A binder for this site has to solve a problem of mixed chemistry. Greasy side chains on the target's strands and an adjoining loop lie among charged groups, so covering the first without stranding the second takes a close fit. The target is a DUF4258 domain-containing protein from Oceanithermus sp., and the binder is a nanobody, numbered sequentially along its chain. Every structure and outcome here is computed, and nothing has been measured.

The target sequence is: MTRTVKIRYTKHALRRMRERKISKGQVALALREPDHLYRDMGLQVAERKTDRGNILRVYFREENGVETVVLVITVYRTRRWGKGRMKR

The starting nanobody is: QVQLQQSGGGLVQAGGSLRLSCAASGRTSSIGGIGWFRQAPGKEREFVGGINWRGGSTTYADSVRGRFTISRDDAKATVYLQMNSLKPEDTAVYYCATSPFRFGPESAENYGIWGQGTQVTVSS

Here is the predicted structure of the unmutated complex.
């Protein structure tokens, strides 16, 4: 079954993205093609190296139904890969 | 990972008190916060209160402020919800939950690990 992933954002995530100048395109790319994908306290985490060499970290959860929806909870840049690193 | 074990609950008359417990085990150093939520039949789950794991600061929903108190026993990695002056409208299944975050304690989507719930019934 081929899925089209819809992305929704919490108010917190949108505020964080505006403050840190992180685009929806960058988040979508990290979710579609993560370098690392793991769980932290039951939440999913996607990480992708940026062109500047830091790491974009996206906390999210999937909401399943007729179509899978990804809810982005928060996003930020970091210098270190998270725990439970599982590289692609 | 972290596991949560809930205990306490039961039937109590209006005006009474109960204490709920939420014991955390496993990688408890990864906890950012513990929240309490409740759900009455036919209603959406609602935030009750939460505690920041490291600083100990608490947040409460307006409906319970002054009646409910959240505390933590660091040695036991256990959070308590002391419920005083209970009202019939406090009747619900109560859940504790844990989040890696120190922000948004009222937002259920921030919590990835949930206890199984315990029934609290307040008779008039």
């Amino acid at each position: 079954m081929t899925r089209t992933v819809k992305i929704r954002y919490t108010k917190h995530a949108l505020r964080r993205m505006r403050e840190r100048k992180i685009s929806k395109g960058q988040v979508a790319l990290a979710l579609r093609e993560p370098d690392h994908l793991y769980r932290d306290m039951g939440l999913q985490v996607a990480e992708r190296k940026t062109d500047r060499g830091n790491i974009l970290r996206v906390y999210f959860r999937e909401e399943n139904g007729v179509e899978t929806v990804v809810l982005v909870i928060t996003v930020y840049r970091t210098r270190r890969w998270g725990k439970g690193r599982m590289k692609r | 990972q972290v596991q949560l074990q809930q205990s306490g609950g039961g039937l109590v008359q209006a005006g009474g008190s109960l204490r709920l417990s939420c014991a955390a085990s496993g990688r408890t150093s990864s906890i950012g916060g513990i929240g309490w939520f409740r759900q009455a039949p036919g209603k959406e789950r609602e935030f009750v209160g939460g505690i920041n794991w490291r600083g100990g600061s608490t947040t409460y929903a307006d409906s319970v402020r002054g009646r409910f108190t959240i505390s933590r026993d660091d040695a036991k990695a256990t959070v308590y919800l002391q419920m005083n002056s209970l009202k019939p409208e406090d009747t619900a299944v109560y859940y504790c939950a844990t989040s890696p975050f120190r922000f948004g304690p009222e937002s259920a989507e921030n919590y990835g690990i949930w206890g199984q719930g315990t029934q609290v019934t307040v008779s008039s």

Each round is compared with the parent sequence, the best design so far. Substitutions are always in the binder, whose CDR3 loop supplies most of the starting contacts.

We begin with R27F, F101W and I113L. Arg27 grazes target Lys83, Phe101 rests on target Leu43, Tyr59, Ile73 and Thr74, and Ile113 lies against target Met41. Where does this variant land relative to its parent? Far below, by prediction. Trp101 keeps the same partners and Leu113 adds a backbone hydrogen bond to target Met41, but Phe27 has no stable contact and binder Phe103 leaves target His12 and Thr74. The larger ring may displace its neighbors, though no substitution is isolated.

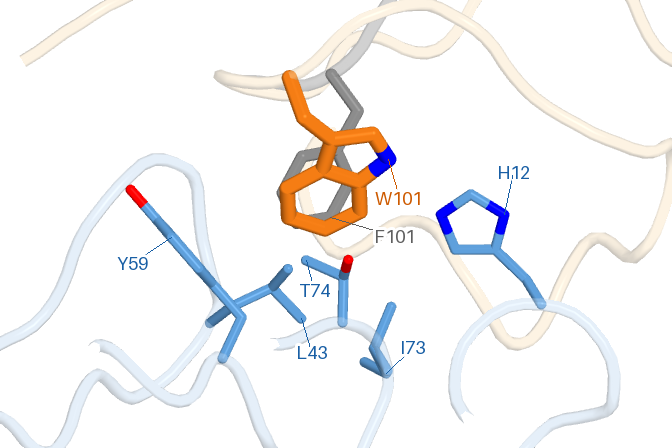
F101W beside target His12, Leu43, Tyr59, Ile73 and Thr74, with the old side chain gray, the new one orange and the target blue. These views use one predicted model apiece and draw its polar contacts as dashes; a bond that most other predictions lack is treated as absent in the text.

R54D reverses the charge of a CDR2 arginine that has no lasting target contact. Does binding get worse or better? Much worse, the prediction says, with no reliable docking. The contacts do not explain this.

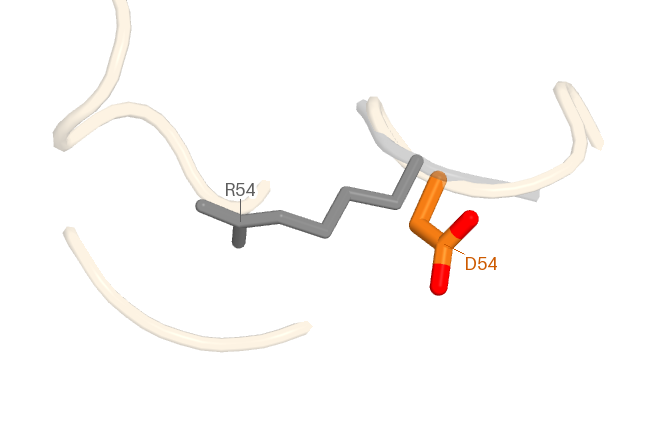
R54D, with no target residue near enough to draw.

Take S99A, E109Q and Y111Q. Ser99 brushes target Met41, Glu109 lies on target Thr10 and Leu71, and both Glu109 and Tyr111 make backbone hydrogen bonds with target Arg61. What would you expect for binding strength? A large predicted drop, with no dependable pose. Removing an acid near target arginines may contribute.

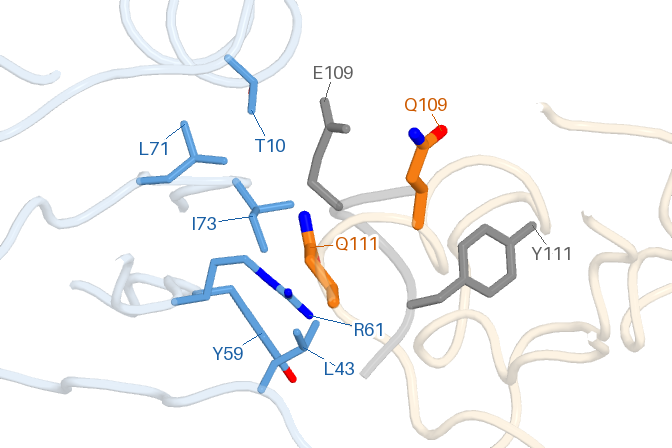
E109Q and Y111Q with target Thr10, Arg61 and Leu71.

F103H replaces the CDR3 ring that leans on target His12 and Thr74. Is this a gain-of-binding variant? No, it is predicted to lose binding. His103 finds no steady partner and binder Glu109 slips off target Leu71, although binder Pro100 reaches target Tyr59. A smaller, more polar ring probably packs less well here.

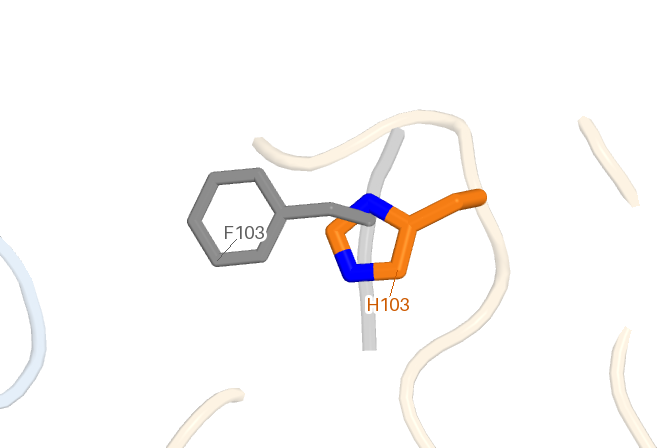
F103H, with no target residue within drawing range.

Now combine S99D, F101I and Y111D, altering the serine beside target Met41, the ring on the target's strands and the tyrosine bonded to target Arg61. Where does this land? Far below the parent in the computation, without a credible pose. Two new acids near a greasy surface could be costly to bury.

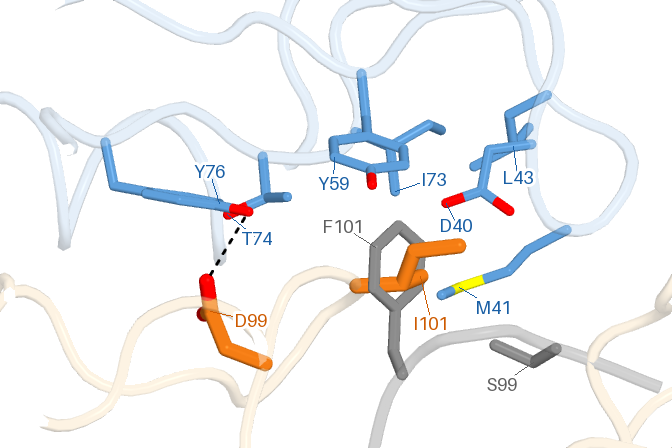
F101I and S99D with target Asp40, Met41, Leu43 and Tyr59.

F101V, F103N and G112Y remove both contacting phenylalanines and enlarge a glycine that skims target Met41, Gly42, Leu43 and Arg61. Worse or better? Most likely much worse, since the model cannot place the nanobody confidently. Lost packing and crowding at binder position 112 are both plausible causes.

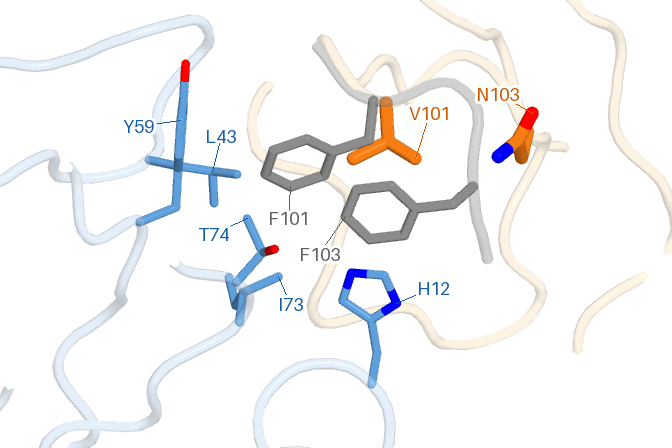
F101V and F103N with target His12, Leu43, Tyr59, Ile73 and Thr74.

F103L exchanges the ring on target His12 and Thr74 for an aliphatic side chain. What should that do to binding? It is predicted to weaken it greatly, leaving no trustworthy pose. Together with the histidine result, this suggests that phenylalanine's shape and nonpolar character both matter.

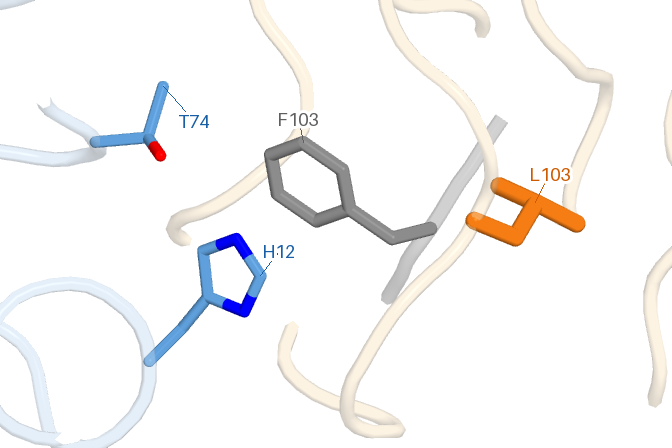
F103L with target His12 and Thr74.

T98V swaps a hydroxyl for a methyl on a CDR3 residue touching target Met41. Should we count it as a gain? Yes, it gains predicted binding and becomes the parent sequence. Val98 still touches target Met41, and binder Pro100 now meets target Asp40. Valine keeps threonine's branched shape while presumably suiting the nonpolar methionine better.

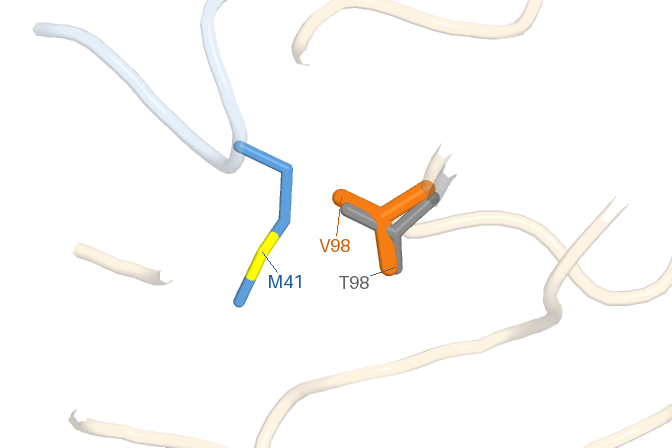
T98V with target Met41.

P100V replaces the proline set against target Asp40, Met41 and Leu43. Where does it fall against the new parent? Far below, as modelled, with no secure pose. Valine is also nonpolar, so the missing ingredient may be proline's restraint on the backbone.

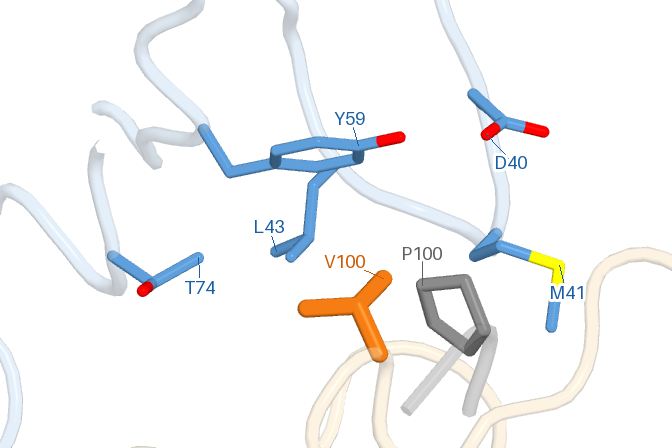
P100V with target Asp40, Met41, Leu43, Tyr59 and Thr74.

Consider S30G, G104S and G112S. Ser30 in CDR1 grazes target Met41, Gly104 has no stable contact, and Gly112 skims target Met41, Gly42 and Leu43. Does binding worsen or improve? It is predicted to worsen sharply, and the docking is uncertain. Glycine permits unusual backbone angles, so these exchanges may reshape the loops.

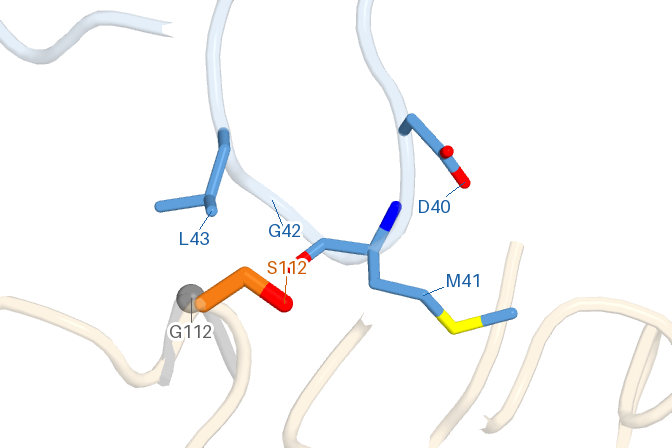
G112S with target Asp40, Met41, Gly42 and Leu43.

I31L, F101R and G112R alter the CDR1 isoleucine on target Met41, the ring on the target's strands and the glycine by target Leu43. What do you expect? Much weaker computed binding, with no convincing pose. Two long cations probably fit poorly on a greasy patch bordered by arginines.

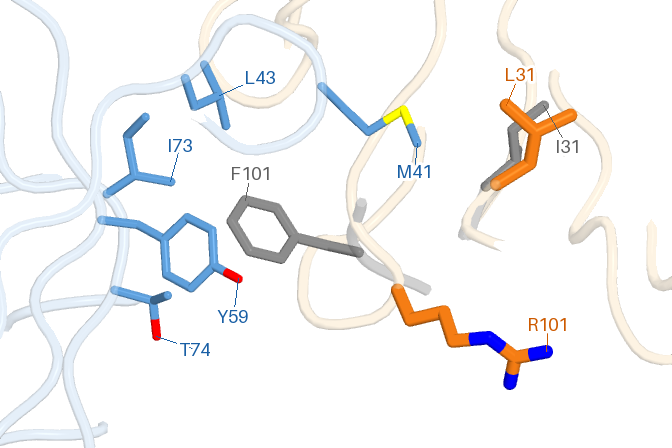
F101R and I31L with target Met41, Leu43, Tyr59, Ile73 and Thr74.

V98G, P100Y and A108L change two residues that cover target Met41, plus an alanine just reaching target Arg61. Is this a gain? No, the predicted loss is large and no pose is dependable. Losing valine's packing and proline's rigidity together may loosen CDR3.

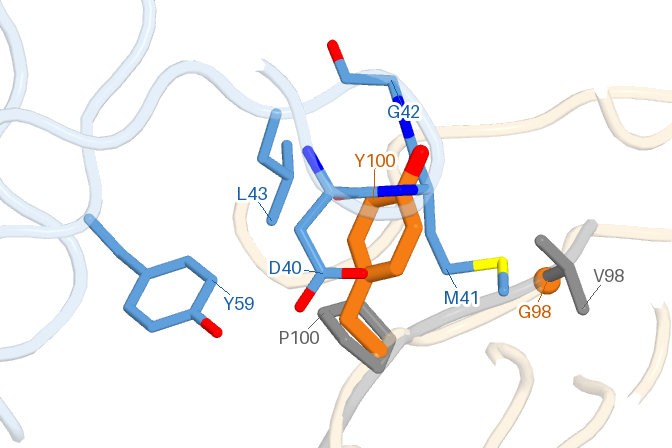
P100Y and V98G with target Asp40, Met41, Gly42, Leu43 and Tyr59.

With F101Y, Y111F and G112P, the ring on the target's strands gains a hydroxyl, the ring grazing target Leu43 and Arg61 loses one, and the adjacent glycine becomes proline. Where does this land? Far below the parent, by prediction, and not reliably docked. Proline's backbone constraint is one suspect among the three.

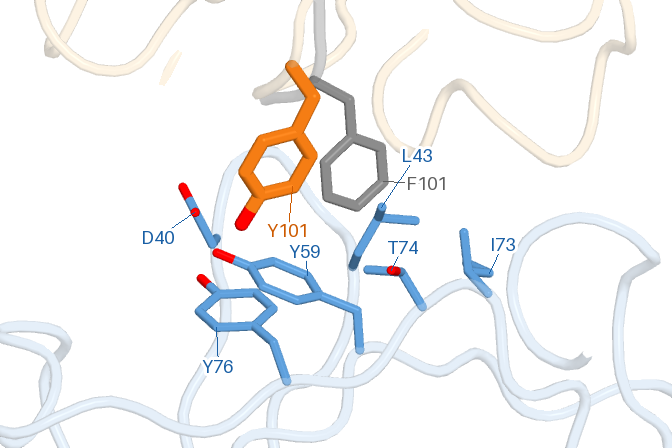
F101Y with target Leu43, Tyr59, Ile73, Thr74 and Tyr76.

V98W, G112A and I113Q all change residues that touch or skim target Met41. Worse or better? Much worse in the model, which finds no convincing pose. A bulky indole and a polar amide may spoil the snug nonpolar surroundings of that methionine.

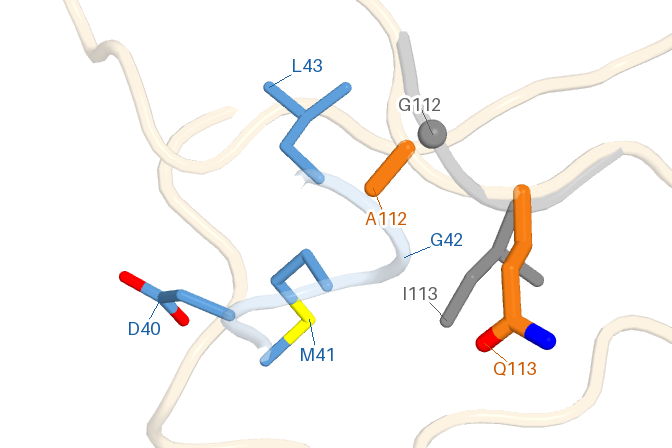
G112A and I113Q with target Asp40, Met41, Gly42 and Leu43.

S30Y, S99G and G112E replace three small residues, each in light contact with target Met41. What happens to binding strength? It is predicted to fall steeply. The nanobody docks differently: Tyr30 and Gly99 have no steady partners, while Glu112 packs against and hydrogen-bonds to target His12 and forms a salt bridge with target Arg15. These new bonds apparently cannot replace the original fit.

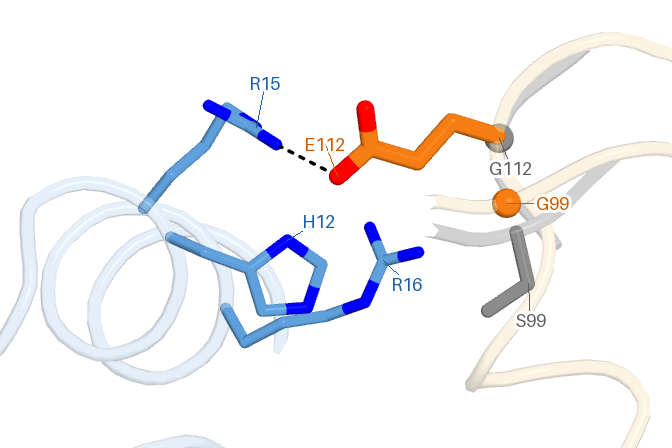
G112E and S99G with target His12, Arg15 and Arg16.

S30R lengthens the CDR1 serine that brushes target Met41. Does it count as a gain? No, predicted binding declines. Arg30 forms a salt bridge with target Asp40 and lies along target Met41, but binder Phe103 leaves target His12 and Thr74. An exposed ion pair may be worth too little to pay for that shift.

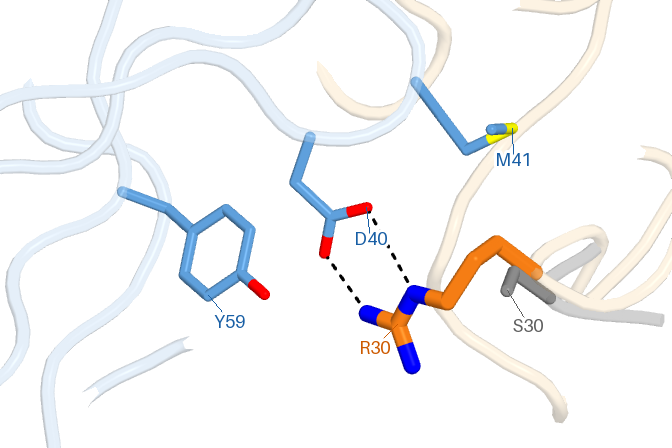
S30R with target Asp40, Met41 and Tyr59.

P100M puts a flexible chain in place of the proline on target Asp40, Met41 and Leu43. Where does it land? Far below the parent in the prediction, with no reliable pose. As with valine, greasiness seems no substitute for the ring.

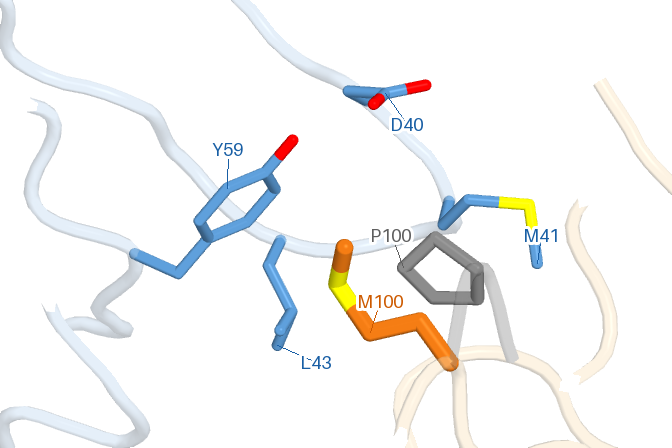
P100M with target Asp40, Met41, Leu43 and Tyr59.

Now take S30G, F101A and G112S. Ser30 and Gly112 lightly touch the target's Met41 loop, while Phe101 covers target Leu43, Tyr59, Ile73 and Thr74. Worse or better? Better, by prediction, and this becomes the parent sequence. Gly30 makes only glancing contacts, Ala101 keeps just target Thr74, and Ser112 packs on target Leu43 and hydrogen-bonds to the backbone of target Met41. Binder Pro100 trades target Asp40 for Tyr59, Ile73 and Thr74, while binder Phe103 leaves target His12 and Thr74. Removing the ring plausibly lets the proline settle onto the strands. S30G and G112S fared badly earlier alongside G104S, so context matters, and no single substitution earns the credit.

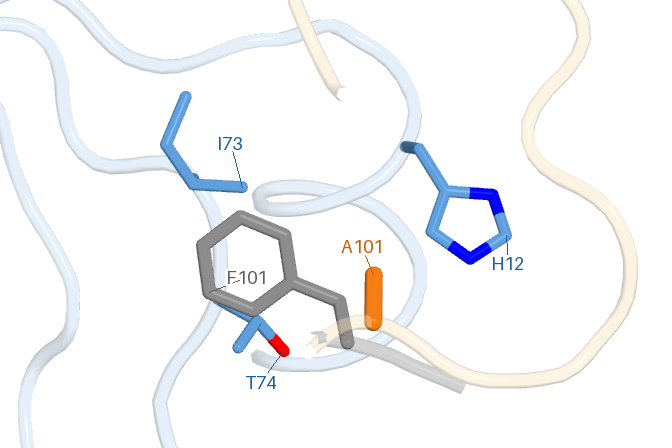
F101A with target His12, Ile73 and Thr74.

P100T replaces a proline that now spans target Met41, Leu43, Tyr59, Ile73 and Thr74. What would you expect? A large predicted weakening, and the model gives no confident placement. Threonine probably sacrifices rigidity and brings a hydroxyl into a largely nonpolar spot.

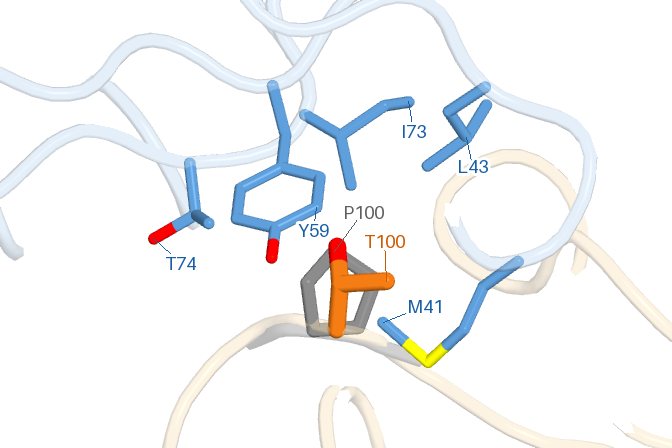
P100T with target Met41, Leu43, Tyr59, Ile73 and Thr74.

The best design therefore carries S30G, T98V, F101A and G112S. It is predicted to bind better than the start, with a confidently modelled interface.

Its sequence is: QVQLQQSGGGLVQAGGSLRLSCAASGRTSGIGGIGWFRQAPGKEREFVGGINWRGGSTTYADSVRGRFTISRDDAKATVYLQMNSLKPEDTAVYYCAVSPARFGPESAENYSIWGQGTQVTVSS

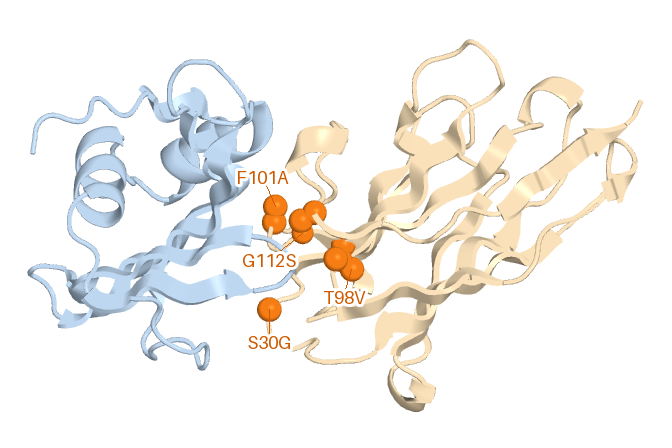
The whole final complex, with the target pale blue, the binder pale orange and the side chains that differ from the start as orange spheres.

So what does this target want? The predictions favor nonpolar cover for target Met41, supplied by binder Ile31, Pro100 and Ile113, with valine preferred to threonine at nearby position 98. Pro100 is the centerpiece, also covering target Leu43, Tyr59, Ile73 and Thr74, and every replacement tried fares much worse. Beside it, a small Ala101 is favored in company with Gly30 and Ser112, the serine bonding to the target's backbone.

At the rim, the predictions favor phenylalanine at binder position 103, which ends up against target Arg16, while binder Arg102 and Pro105 meet target His12. Binder Glu109 pairs with target Arg8 and makes a backbone hydrogen bond with target Arg61, despite the like charge of target Glu63 nearby, and binder Asn110 hydrogen-bonds to target Thr10. The predictions argue against reversing the charge of binder Arg54 and against chasing a salt bridge from position 30. Bulky or charged residues at positions 101 and 112 also look unpromising, though they are tested only in combination.